Scientist: The target is a DUF6933 domain-containing protein from Vibrio parahaemolyticus: MYQLRCTKKSQDLLGLRPQDLSDIESEHHILGNWYMHTFTQERQKCLFFMEEKTLMSFVLIGFKKSEFKHFNEAFKSGLLTLLELENAPNEILSSFENAEPNISFTKTDSRKLLGHVNDKMSLYQDFIYSDGGFEHCDLAQITAKLIECLKKSWIGHYQ

The starting binder is an 81-residue minibinder: NLEKILEELAEKIMKLIEEFNEVAEKIEEEEEKGEEDEEEEMKDYLELRKLLIQILLNIADYEEVEKELEKKSGGKHGHKN

Where do they meet?

Colleague: The binder's two helices lie against target loop residues such as I30, L31, K53 and T54, strand residues L55 and M56, and helical residues including E86, I92, K112, L150 and W154. Every structure and outcome here is a model's prediction, with no laboratory measurement behind it.

Scientist: What does the binder mutation F20->Y do?

Colleague: It is predicted to be very harmful. F20, on the first helix, rests against target K53 and T54, whereas the mutant cannot be placed reliably. Tyrosine adds only a hydroxyl, so this spot may lack room for it or a hydrogen-bond partner.

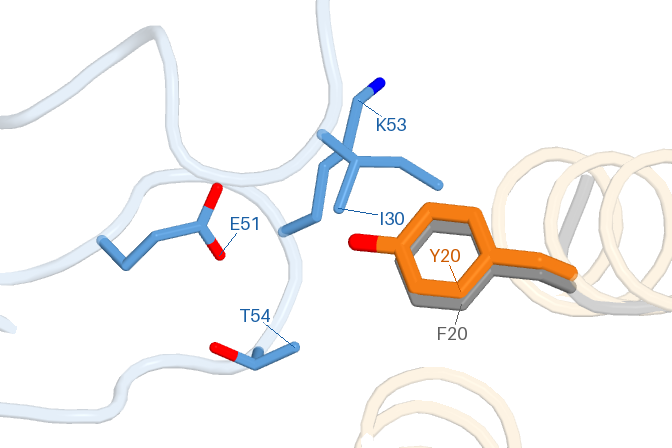
F20->Y overlaid on the parent's pose near target I30, K53 and T54, with the old side chain gray, the new one orange and target residues blue. These views use one predicted model apiece and draw its polar contacts as dashes; the text goes by what most predictions agree on, which may be fewer bonds.

Scientist: And E41->K, on the second helix?

Colleague: Predicted affinity decreases, and the pose becomes uncertain. E41 has no lasting contact with the target, so the contacts don't explain the cost of this charge reversal.

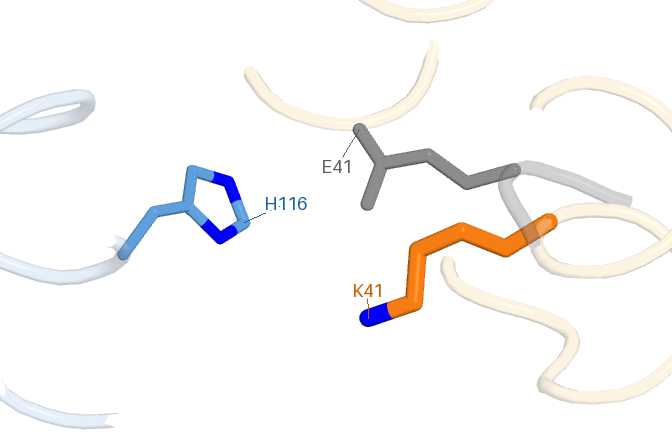
E41->K with target H116.

Scientist: What about its neighbor, M42->N?

Colleague: Predicted affinity increases greatly. Methionine lies against target L150; asparagine keeps that contact and adds a hydrogen bond to target S153. A short amide seems well suited to this border between hydrophobic and polar surface. Binder L57 also gains contact with target I92. This mutant becomes the parent.

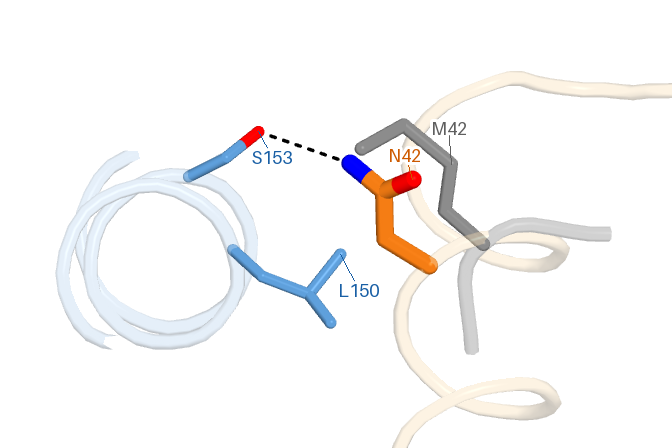
M42->N with target L150 and S153.

Scientist: How do E39->K, K43->R, I59->Q and V65->A fare together?

Colleague: They are predicted to be helpful, and all four pass into the new parent. E39 lies against target W154 and H157, while K39 only grazes target S153. R43 keeps lysine's contact with target W154, and its flat guanidinium may suit that ring. Positions 59 and 65 make no stable contact before or after. No single mutation can take the credit.

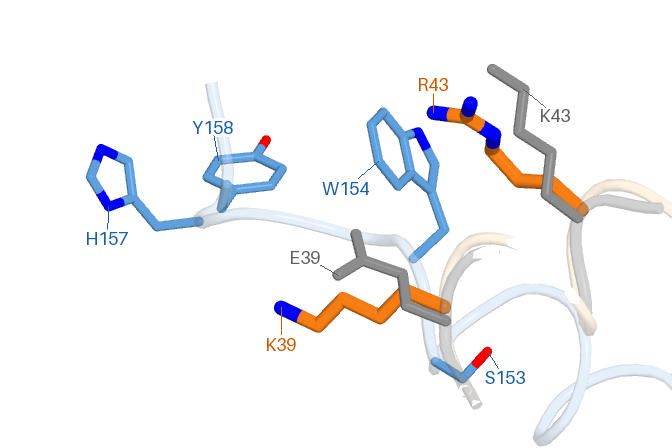
E39->K and K43->R with target S153, W154, H157 and Y158.

Scientist: What happens with E31->P, K39->H, L46->A and A60->D?

Colleague: Predicted affinity decreases sharply, with no dependable pose. In the parent, E31 forms a salt bridge with target K112 and a hydrogen bond with target H116; proline can do neither and disrupts helices. Alanine shortens L46's reach toward target L150 and K151, and D60 would put an acid beside target E91. Any of these could contribute.

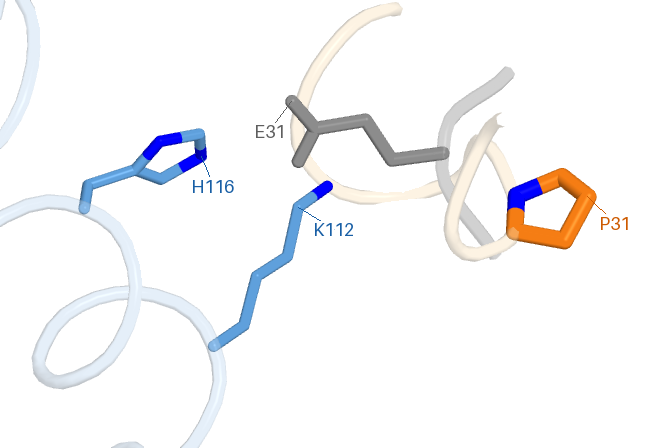
E31->P with target K112 and H116.

Scientist: And L52->V alone?

Colleague: That is predicted to be harmless, with no real gain, so the parent stays. Leucine touches target I30, L31 and M56; the shorter valine loses M56, while binder R49 gains a hydrogen bond to the backbone of target L55. This patch apparently accepts a smaller hydrophobic side chain.

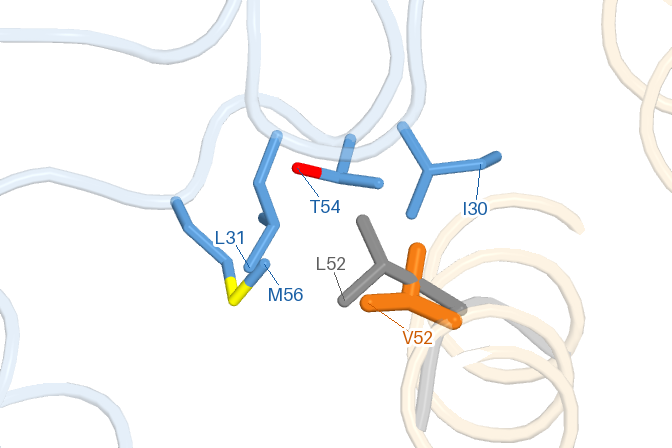
L52->V with target I30, L31, T54 and M56.

Scientist: What about D61->R?

Colleague: The mutation is predicted to be very harmful. D61 sits near the like-charged target E91, so arginine might be expected to replace repulsion with attraction. Instead, the model loses confidence in the pose, which the contacts don't explain.

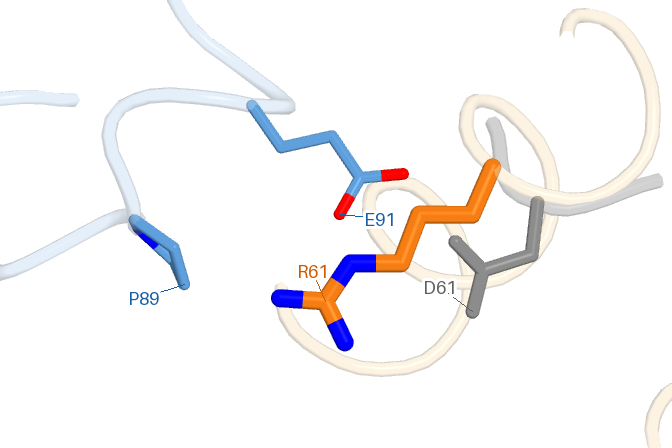
D61->R overlaid on the parent's pose near target P89 and E91.

Scientist: Take F20->M, E31->L, K39->T and L48->E.

Colleague: Predicted affinity decreases steeply, and the placement is unreliable. The parent's F20 ring covers target I30, K53 and T54, which flexible methionine may do less well. L31 in the binder cannot form the salt bridge to target K112, and E48 puts a charge where leucine meets target T54. Their separate effects are unknown.

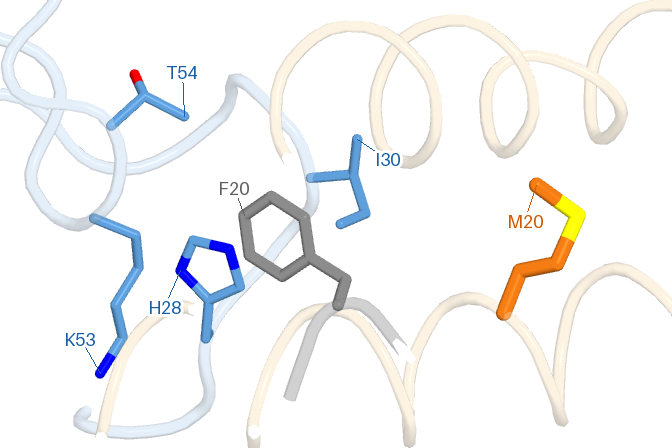
F20->M overlaid on the parent's pose near target H28, I30, K53 and T54.

Scientist: How about N42->L, L46->E, I53->Q and D61->I?

Colleague: This set is predicted to be strongly harmful, leaving no clear binding pose. Leucine cannot make N42's hydrogen bond to target S153. Binder positions 46 and 53 turn polar where they meet target L150 and A88, respectively. Those losses may outweigh any relief from removing the acid near target E91.

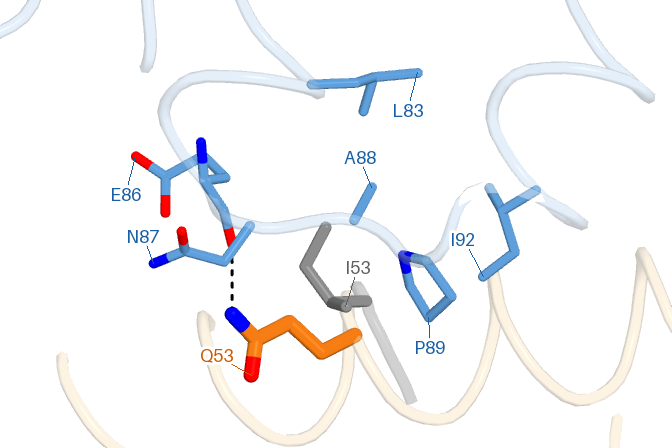
I53->Q with target L83, E86, A88, P89 and I92.

Scientist: And Y45->K, L52->Y, I53->F and L56->Y?

Colleague: Predicted affinity decreases greatly, and the model cannot settle on a pose. Y45's ring, against target T54 and L55, is gone, while three aromatics enter the hydrophobic center. L56 already fits against target L31, I92 and F96, so crowding is plausible, though no mutation is isolated.

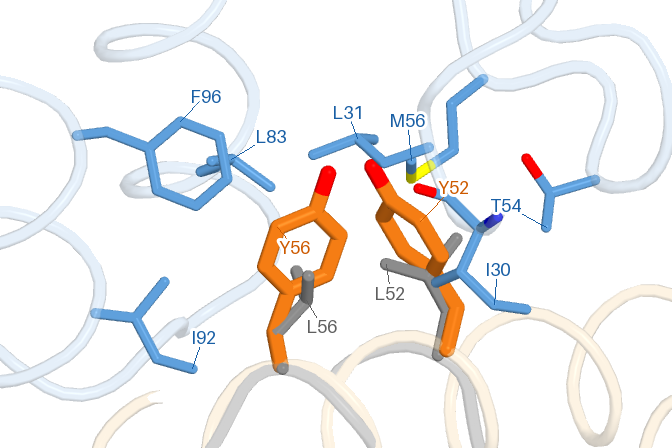
L52->Y and L56->Y overlaid on the parent's pose near target I30, L31, M56, I92 and F96.

Scientist: What does Y45->R do by itself?

Colleague: It is predicted to be harmless, about level with the parent, and isn't carried forward. Arginine keeps tyrosine's contact with target L55 and trades the one with T54 for a hydrogen bond to the backbone of target K53. Binder L48 also gains contact with that lysine. A ring seems optional here.

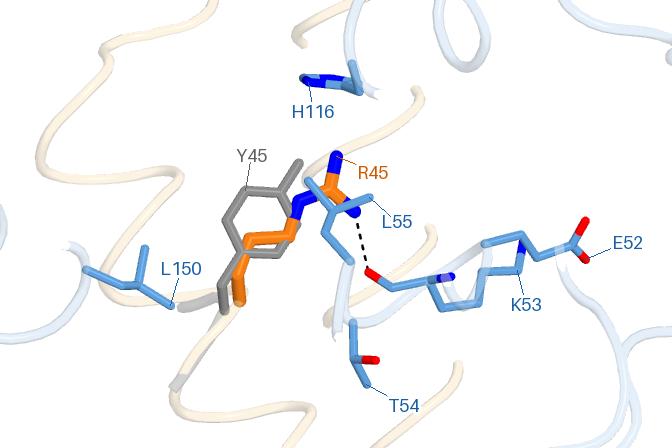
Y45->R with target K53, T54 and L55.

Scientist: What about F20->R, E31->K, L48->E and L52->I?

Colleague: Together they are predicted to be very harmful, with no trustworthy pose. R20 would bring a positive charge toward target K53, and K31 would face target K112 in place of a salt bridge, so repulsion is plausible. L48's hydrophobic contact with target T54 is also at risk. Isoleucine at 52 looks milder, given that valine is tolerated.

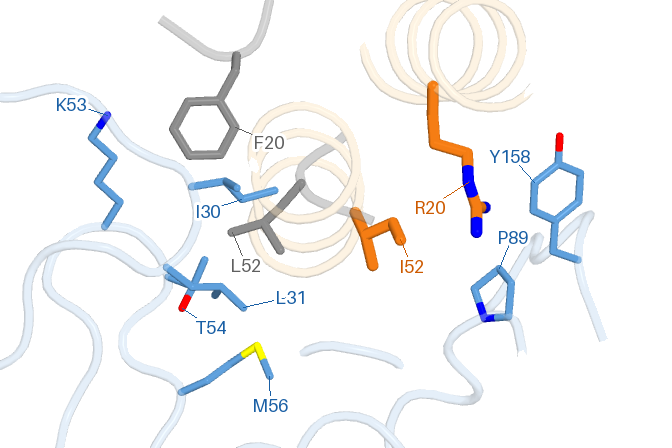
L52->I and F20->R with target I30, L31, K53, T54 and M56.

Scientist: And F20->Y, E31->Y, L52->A and I55->N?

Colleague: Predicted affinity decreases sharply, and the pose is again in doubt. F20->Y is very harmful alone in the starting design and may suffice here. In addition, E31's charge is lost, and binder positions 52 and 55 give up hydrophobic bulk that covers target I30.

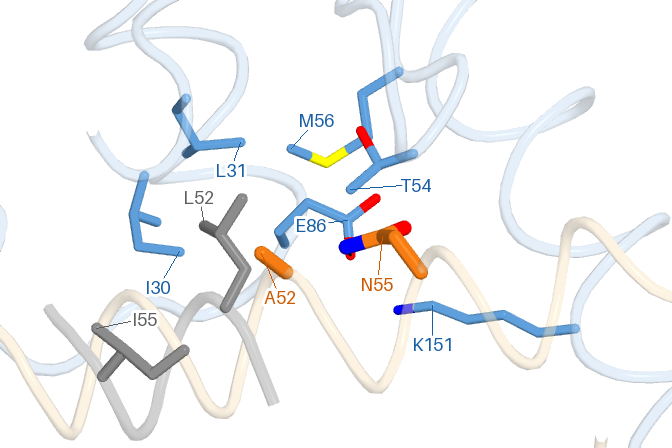
L52->A and I55->N with target I30, L31, T54 and M56.

Scientist: How do F20->I, A24->G, E31->Q and N42->D fare?

Colleague: They are predicted to be severely harmful, and no convincing complex emerges. Isoleucine removes the ring at 20, and glycine may loosen the first helix where A24 brushes target K53. Q31 cannot form a salt bridge with target K112, while D42 places a charge beside target L150. The blame cannot be divided.

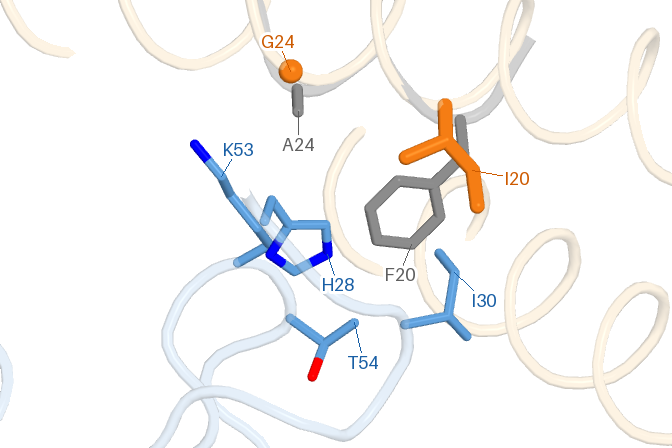
F20->I and A24->G overlaid on the parent's pose near target H28, I30, K53 and T54.

Scientist: What happens with F20->L, Y45->E, R49->I and L56->I?

Colleague: There is a large decrease in predicted affinity, with no reliable placement. R49 in the parent forms a salt bridge with target E86, hydrogen-bonds to the backbone of target T54, and lies along target M56 and L150. Isoleucine cannot supply those polar interactions. That is a plausible cause, but the other three mutations also alter interface residues.

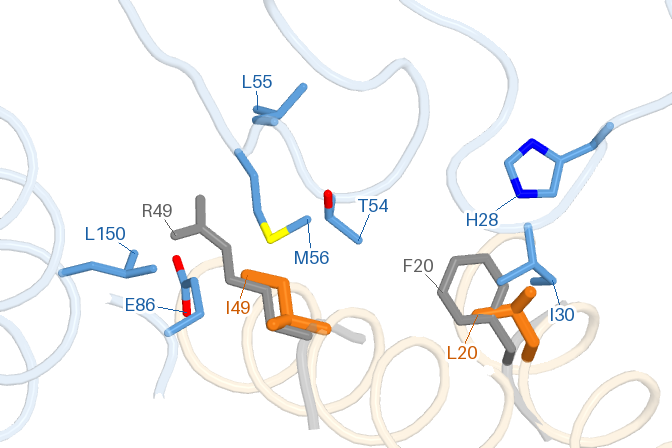
R49->I and F20->L overlaid on the parent's pose near target I30, T54, M56, E86 and L150.

Scientist: And E35->R, in the binder's loop?

Colleague: Predicted affinity is essentially unchanged, so the parent stays. Neither side chain holds a contact with the target, which probably explains the tolerance. Binder A60 loses its contact with target E91 at no apparent cost.

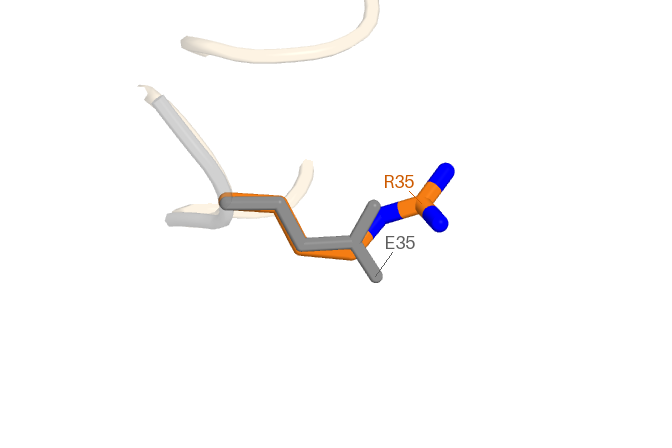
E35->R, with no target residue close enough to be drawn.

Scientist: Which design comes out best overall?

Colleague: The one carrying E39->K, M42->N, K43->R, I59->Q and V65->A. Its modelled interface is confident, and its predicted affinity is far above the start's. Its sequence is: NLEKILEELAEKIMKLIEEFNEVAEKIEEEEEKGEEDEKEENRDYLELRKLLIQILLNQADYEEAEKELEKKSGGKHGHKN

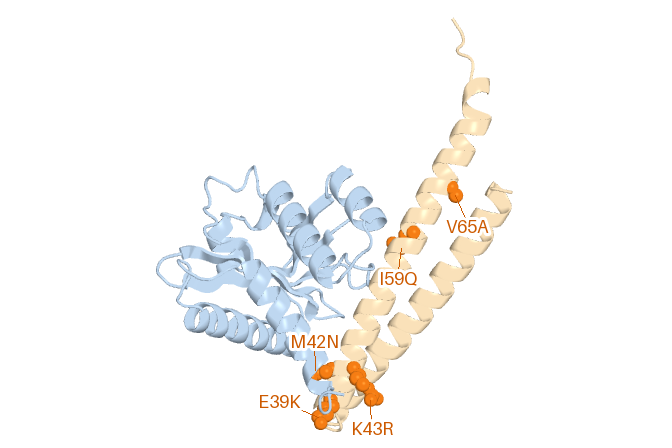
The final complex, with the target pale blue, the binder pale orange and side chains that differ from the start as orange spheres.

Scientist: So what does this target want from a binder?

Colleague: The predictions favor phenylalanine at binder position 20, against target I30, K53 and T54, and a small hydrogen-bonding amide at 42, beside target L150 and S153. Position 52 accepts leucine or valine, and 45 accepts tyrosine or arginine.

The best model also uses aliphatic side chains at 46, 48, 53, 55, 56 and 57, arginine at 43 against target W154, arginine at 49 for target E86, and acids at 28 and 31 for target K53 and K112. These are sensible to keep, though none is changed in isolation.

The predictions argue against tyrosine at 20, lysine at 41 and arginine at 61, even though that last charge looks complementary. More tentatively, since the evidence comes from combined mutations, they disfavor removing the salt bridges or filling the hydrophobic center with polar groups or large rings.